The target was a polymerase nucleotidyl transferase domain-containing protein from unclassified Elusimicrobiota, possibly just one domain of it: MIDQEIVNRTIPILKSYGVARASIFGSFVRGEQTPKSDIDLLIQPPLGMTLFGLGGLCSDLEDALHRPVDLVQYDFIKPSLRKTIMNEKIDIL

The starting binder was a nanobody of 113 residues, numbered here sequentially along the chain: QVQLVESGGGLVQPGRSLRLSCAASGYTLSRKLVAWYRQAPGKQRELVASIGSGGYTNYADSVKGRFTISRDNGKNTVYLQMNSLKPEDTAVYYCNVEALDYWGQGTQVTVSS

The predicted pose of the binder on its target:
């Protein structure tokens, strides 16, 4: 069961950046996280978001969640990992 | 103690402008995600505009081109410049620091002839 506090803190930040679709995956979904584990997020950026926008989003998420955040765009999942990530992900937004 | 104080609301005619301020004490707004929300009677609170830690801005479709969010780090204040106001913009406006999920009392904006 994913930590609902992480989800509740993540969603408003994503919405503030105009992100309308997001999922969490990786160790937090599998229950394999450690105190140092990154939070792995899939996002669909809004049309026209720049790399500066993505960097700011990552920084603001890390500030709120007090741990590293890895952002992956749905369109750019490595092909070799796509099946695993899509099977395990939990949609949050 | 952290406080966010919204100000600058009022009663104005359609087509006029207002500038809202969100001033912080006990907390530094620079490099923080700050958002303006609004809530009209009987409606859910909705996001209006945001400014991220790196300066990225985002706007609700209903206000794009009319509203501008900005930050003055020297005054520890975030602004919402609201131009071409419409009756549909009537609401209580709140600022929020997303990392804190803290809400003030808000400032009323009423757009009416």
């Amino acid at each position: 069961m994913i930590d609902q506090e992480i989800v509740n803190r993540t969603i408003p930040i994503l919405k503030s950046y105009g992100v309308a679709r997001a999922s969490i995956f990786g160790s937090f979904v599998r229950g394999e996280q450690t105190p140092k584990s990154d939070i792995d997020l899939l996002i669909q950026p809004p049309l026209g978001m720049t790399l500066f926008g993505l960097g700011g989003l990552c920084s603001d998420l890390e500030d709120a969640l007090h741990r590293p955040v890895d952002l992956v765009q749905y369109d750019f999942i490595k092909p070799s990992l796509r099946k695993t990530i899509m099977n395990e992900k939990i949609d949050i937004l | 103690q952290v406080q966010l104080v919204e100000s600058g609301g009022g009663l104005v005619q359609p087509g006029r402008s207002l500038r809202l301020s969100c001033a912080a004490s006990g907390y530094t707004l620079s490099r923080k995600l700050v958002a303006w929300y609004r809530q009209a009677p009987g409606k859910q609170r909705e996001l209006v505009a945001s400014i991220g830690s790196g300066g990225y801005t985002n706007y609700a479709d209903s206000v794009k081109g009319r509203f501008t969010i900005s930050r003055d780090n020297g005054k520890n204040t975030v602004y919402l410049q609201m131009n071409s106001l419409k009756p549909e913009d009537t609401a209580v406006y709140y600022c929020n620091v997303e990392a804190l999920d803290y809400w003030g009392q808000g400032t009323q904006v009423t757009v009416s002839s």

The site was largely helical, with one stretch of the target running from R9 to Y17 and another from F52 to A64. In the nanobody's CDR1, L33 lay against target I13, S16, Y17 and D60, and K32 formed a salt bridge with D63. In CDR2, S50 and N58 hydrogen-bonded to the backbone of target S16, S53 bonded to D60, and Y56 rested against Y17, M49 and G53. From CDR3, E98 reached target P12 and S16, and A99 reached R9 and A64.

Every structure and outcome here was computed, and none was checked by experiment. We will compare each mutant with the baseline, meaning the best design up to that point.

The first mutant combined G54N and T57L, and it was a better predicted binder. Glycine 54 had made no lasting contact, whereas asparagine hydrogen-bonded to the backbone of target F52 and lay against F52 and G56. Binder Y56 also reached F52, although the K32 salt bridge and the A99 contacts were lost. Position 57 stayed off the target, so N54 was the likelier contributor, but the two were not separated. Both entered the baseline.

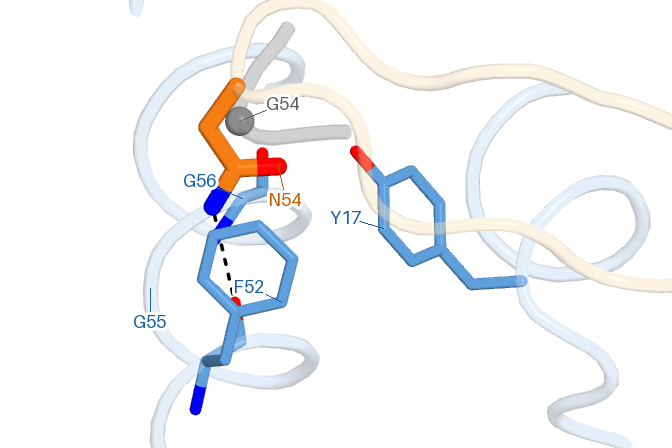
G54N near target Y17, F52, G55 and G56, with the old side chain in gray, the new in orange and the target's residues in blue. Here and below, any dashes link polar atoms that lie close in one sampled model; the text follows the consensus of the predictions, so the two can differ.

With G52R, the modelled interaction got much weaker. This CDR2 glycine had only grazed target Y17 and D60, and with arginine there the nanobody could not be placed reliably. There was probably too little room for a long side chain.

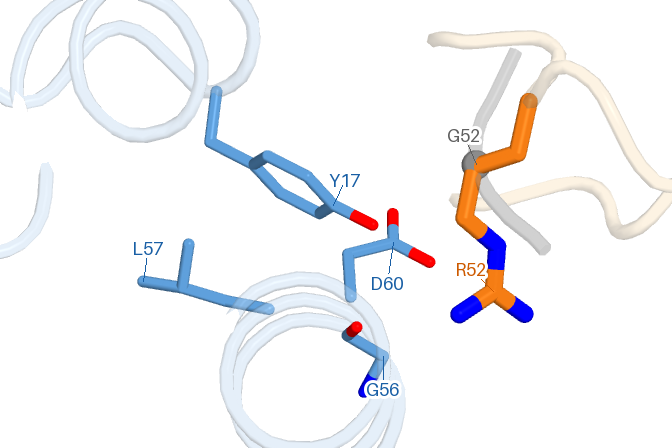
G52R with target Y17, G56, L57 and D60.

Together, S50Y and S53F were predicted to destabilize the complex severely. No trustworthy arrangement emerged. The serines had bonded to target S16 and D60, and either aromatic ring could have crowded a place suited to a small hydroxyl.

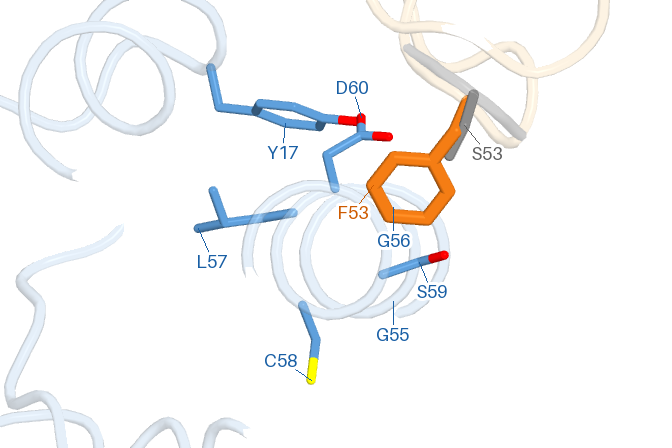
S53F laid onto the baseline's pose, near target Y17, G56, S59 and D60.

E98L, in CDR3, made the modelled interaction stronger. Glutamate had touched target P12 and hydrogen-bonded to S16. Leucine gave up that bond but covered both P12 and I13, while binder N54 lost touch with target G56. A hydrophobic side chain plausibly suited this nonpolar patch better than a charge did. L98 joined the baseline.

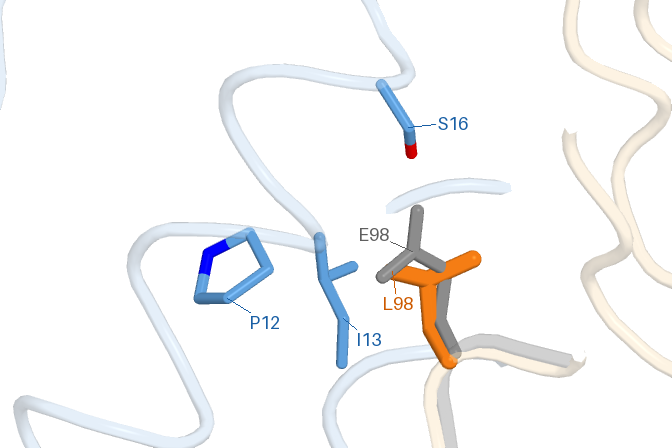
E98L with target P12, I13 and S16.

The mutant carrying G55L and L98S was a far poorer predicted binder. Binder position 55 only brushed target F52, before and after. Serine 98, however, left P12 and hardly reached I13, and binder N58 fitted less closely against S16. Uncovering the nonpolar patch seemed the likelier cause, though G55L may have contributed.

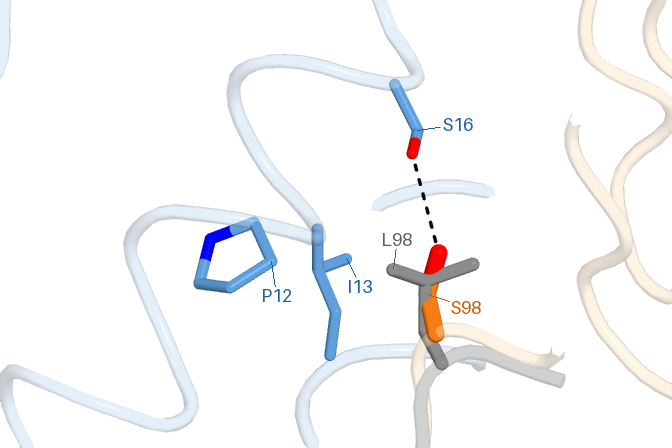
L98S with target P12, I13 and S16.

G52H was predicted to destabilize the complex greatly. Where glycine had scarcely met the target, histidine hydrogen-bonded to S16 and leaned on Y17. But look at its neighbours: binder L33 lost Y17, S53 lost its backbone bond to D60, and Y56 lost M49. As with arginine, added bulk apparently disturbed a close fit.

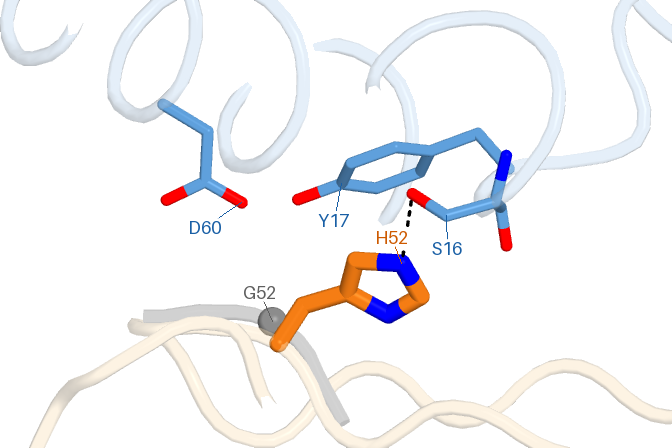
G52H with target S16, Y17 and D60.

When S50R was paired with N54S, the modelled interaction weakened sharply. The original residues had bonded to the target backbone at S16 and F52, and the mutant had no dependable placement. Arginine may have been too large, or serine too short.

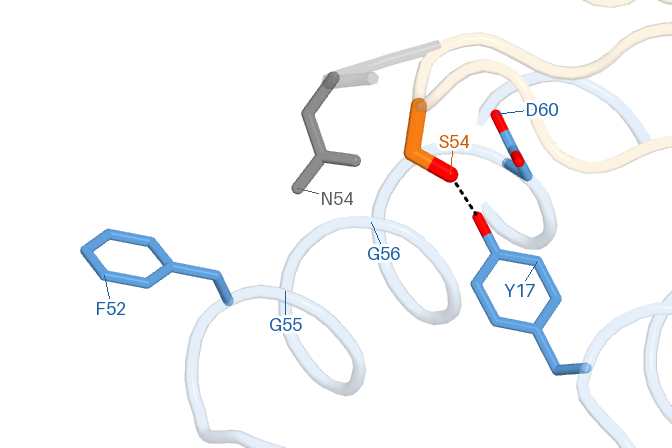
N54S with target Y17, F52, G55, G56 and D60.

S53L with G55R gave a much poorer predicted binder. Its position on the target was uncertain, so no new contacts could be read. Leucine lacked the hydroxyl that serine had offered target D60, and arginine may have strained the loop where glycine had skimmed F52.

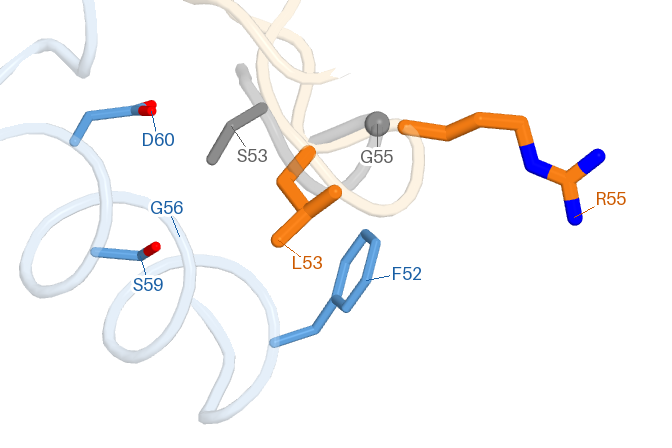
S53L and G55R laid onto the baseline's pose, near target F52, G56, S59 and D60.

S53M and Y56F together were predicted to destabilize the complex. Phenylalanine kept the tyrosine's contacts with target Y17, M49, F52 and G53. Methionine reached S59 and D63 and kept the backbone bond to D60, but lost the side-chain bond. That loss was the more evident explanation, although the missing tyrosine hydroxyl could also have mattered.

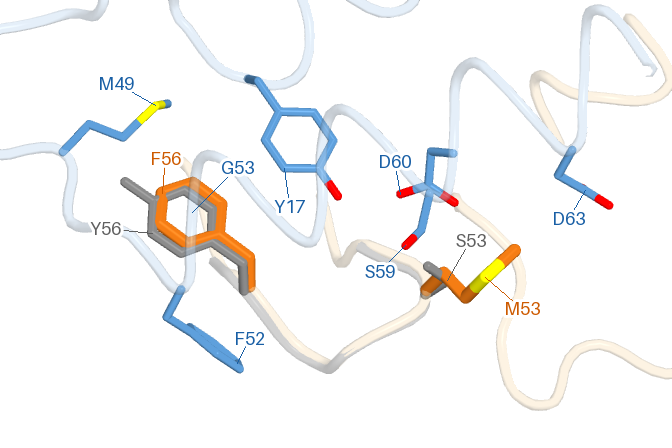
Y56F and S53M with target Y17, M49, F52, G53, S59, D60 and D63.

For S50R with Y56N, the modelled interaction was far weaker. No convincing complex was found. The pair put a long, charged side chain beside target S16 and removed the ring that had covered Y17, M49, F52 and G53. Either might have been enough.

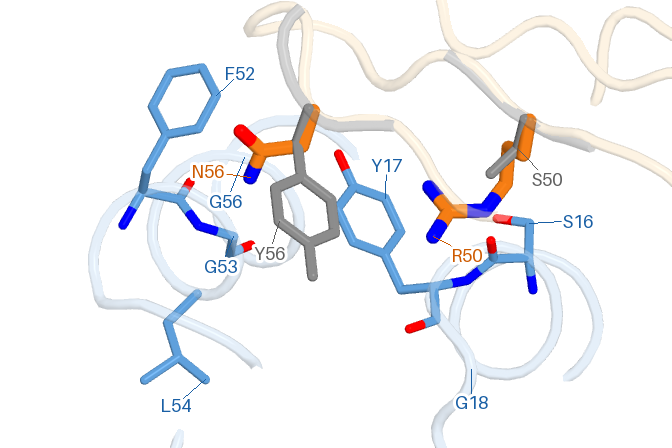
Y56N and S50R laid onto the baseline's pose, near target S16, Y17, G18, F52 and G53.

N54F left predicted binding about the same. Phenylalanine gave up the bond to the target F52 backbone and spread across F52, G55, G56 and S59, while binder Y56 lost F52. Broader contact seemed to offset those losses. The baseline kept asparagine.

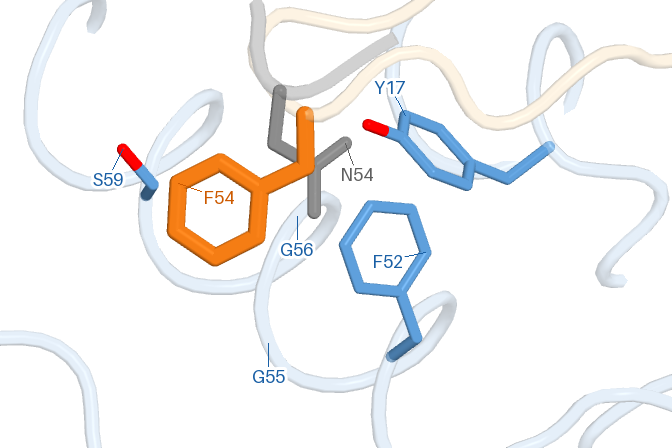
N54F with target Y17, F52, G55, G56 and S59.

The combination of S50Y and S53G was a far poorer predicted binder. It could not be positioned with any certainty. Tyrosine may have crowded target S16, and glycine had no hydroxyl for D60, so the cause remained ambiguous.

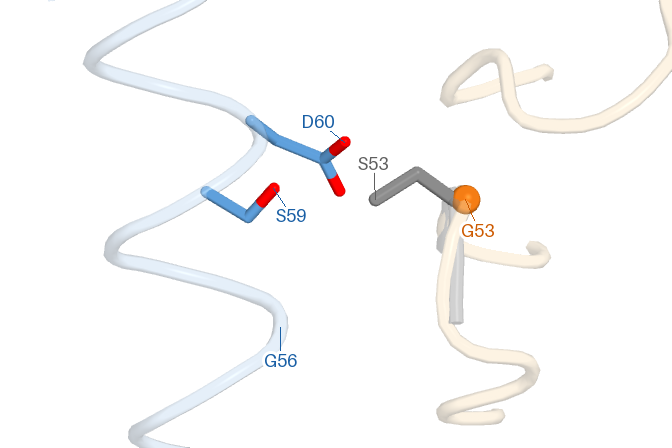
S53G laid onto the baseline's pose, near target G56, S59 and D60.

In CDR1, L33W was predicted to destabilize the complex markedly. Leucine had sat against target I13, Y17 and D60. Tryptophan left Y17, added P12 and bonded to S16, and binder A99 picked up D63 and H66. Meanwhile, binder S50 lost its hold on S16, and Y56 lost M49. The large ring probably pushed CDR2 out of place.

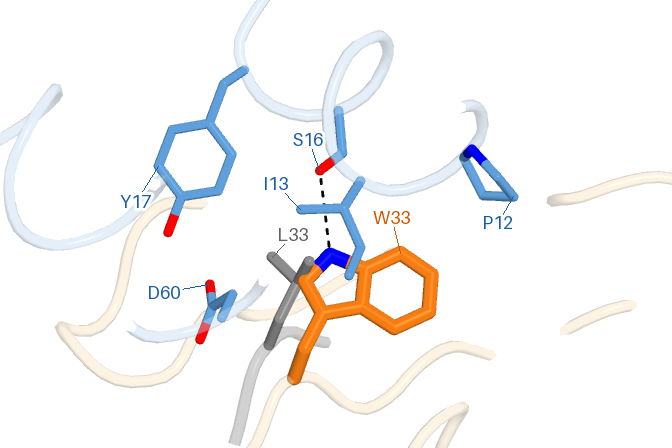
L33W with target P12, I13, S16, Y17 and D60.

L100K, in CDR3, was predicted to stabilize the complex. Neither leucine nor lysine made a persistent contact with the target, so the contacts did not explain the result. K100 was carried into the baseline.

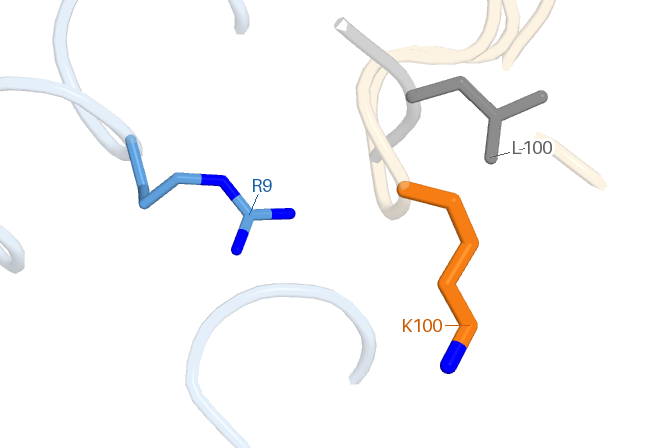
L100K with target R9.

With N58W, the modelled interaction was essentially unchanged. Tryptophan lost the asparagine's bond to the target S16 backbone but stayed against S16 and Y17 and extended to G18, while binder S50 sat less snugly against S16. The wider surface may have compensated. N58 stayed.

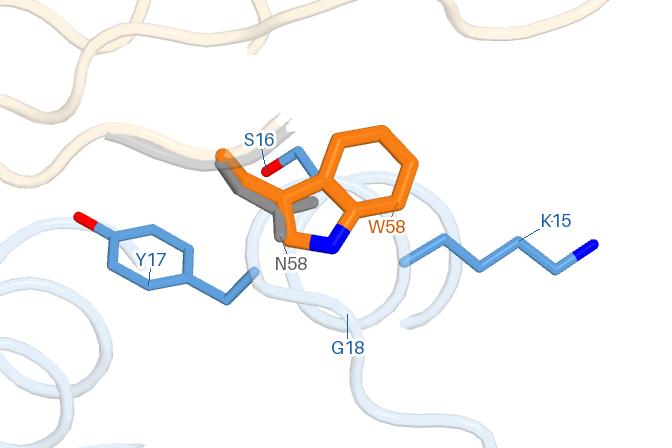
N58W with target K15, S16, Y17 and G18.

N58E produced a poorer predicted binder. Glutamate touched the same target residues as tryptophan had, and also lacked the backbone bond. That suggested the bond could be traded for a broad aromatic face, but not for a negative charge with no partner.

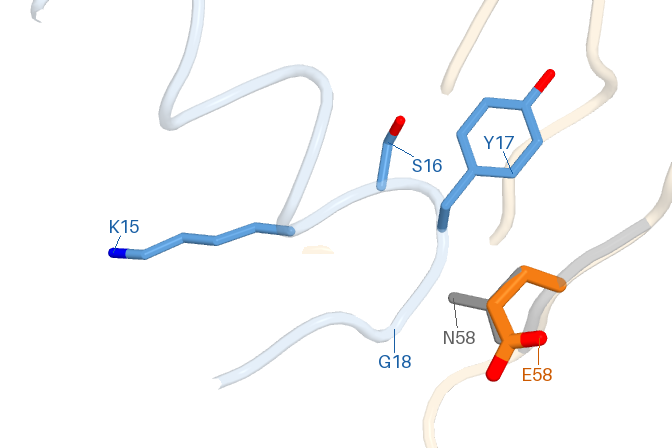
N58E with target K15, S16, Y17 and G18.

K100D made no appreciable difference to predicted binding. Lysine had been clear of the target, aspartate just brushed R9, and the salt bridge from binder K32 to target D63 returned. Since opposite charges fared alike, the earlier gain probably did not depend on positive charge. The baseline retained lysine.

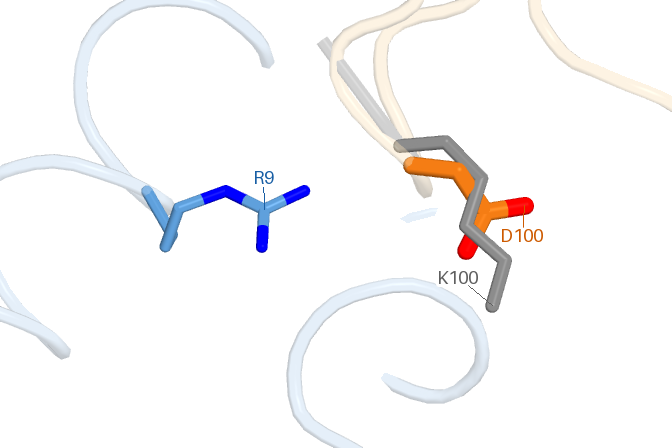
K100D with target R9.

L98Y made the modelled interaction much weaker. Tyrosine kept leucine's contacts with target P12 and I13 and added A64, and binder L33 gained S16. However, the backbone bond from binder A99 to target R9, which had reappeared in the baseline, was lost. The ring may have been large enough to shift CDR3.

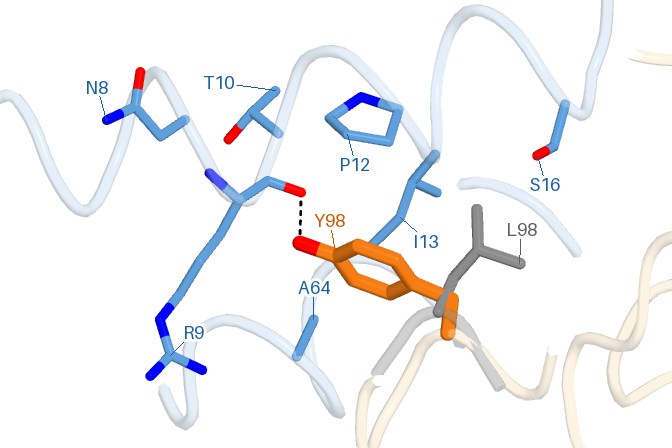
L98Y with target R9, P12, I13, S16 and A64.

S53T with N58G was a poorer predicted binder. Threonine lay against target S59 and D60 and kept the backbone bond to D60, but not the side-chain one. Glycine 58 lost the asparagine's bond and nearly all its contact, and binder S50 loosened against S16. Both substitutions may have cost something.

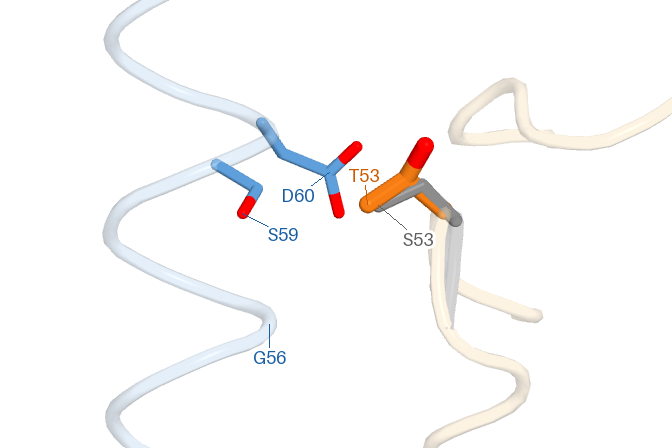
S53T with target G56, S59 and D60.

The best design overall carried G54N, T57L, E98L and L100K. It was a far better predicted binder than the starting nanobody, with a confidently modelled interface: QVQLVESGGGLVQPGRSLRLSCAASGYTLSRKLVAWYRQAPGKQRELVASIGSNGYLNYADSVKGRFTISRDNGKNTVYLQMNSLKPEDTAVYYCNVLAKDYWGQGTQVTVSS

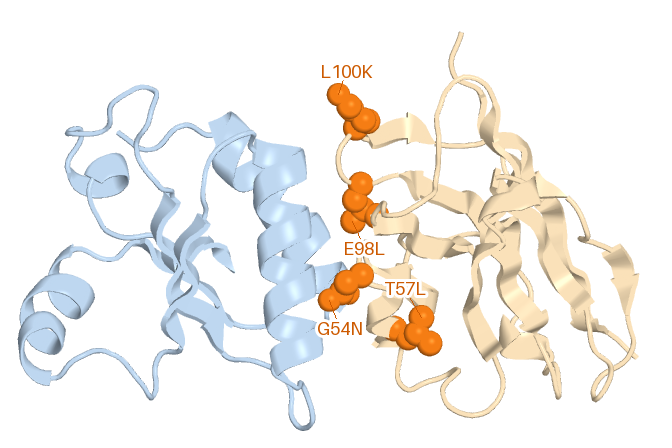
The final complex, with the target in pale blue, the binder in pale orange and the side chains that differ from the start as orange spheres.

So what did this target want? The predictions favored medium-sized hydrophobic side chains around its I13: leucine at binder position 33, also meeting Y17 and D60, and leucine at 98, also covering P12. Next door, the A99 backbone bonded to target R9.

In CDR2, they favored small serines at 50 and 53, bonding to the target's S16 backbone and to D60, and an aromatic ring at 56 over Y17, M49, F52 and G53. Those positions were only ever changed in pairs of substitutions, so their individual roles remained inferences. Positions 54 and 58 accepted either an asparagine bonding to the target backbone or an aromatic side chain with wider reach. At 100, either charge did better than leucine, for reasons the contacts did not reveal.

The predictions argued against glutamate at 58 or 98, large rings at 33 or 98, and bulk in place of the binder's G52. Extra contacts at those last three positions did not pay when neighbouring residues lost their own hydrogen bonds to the target.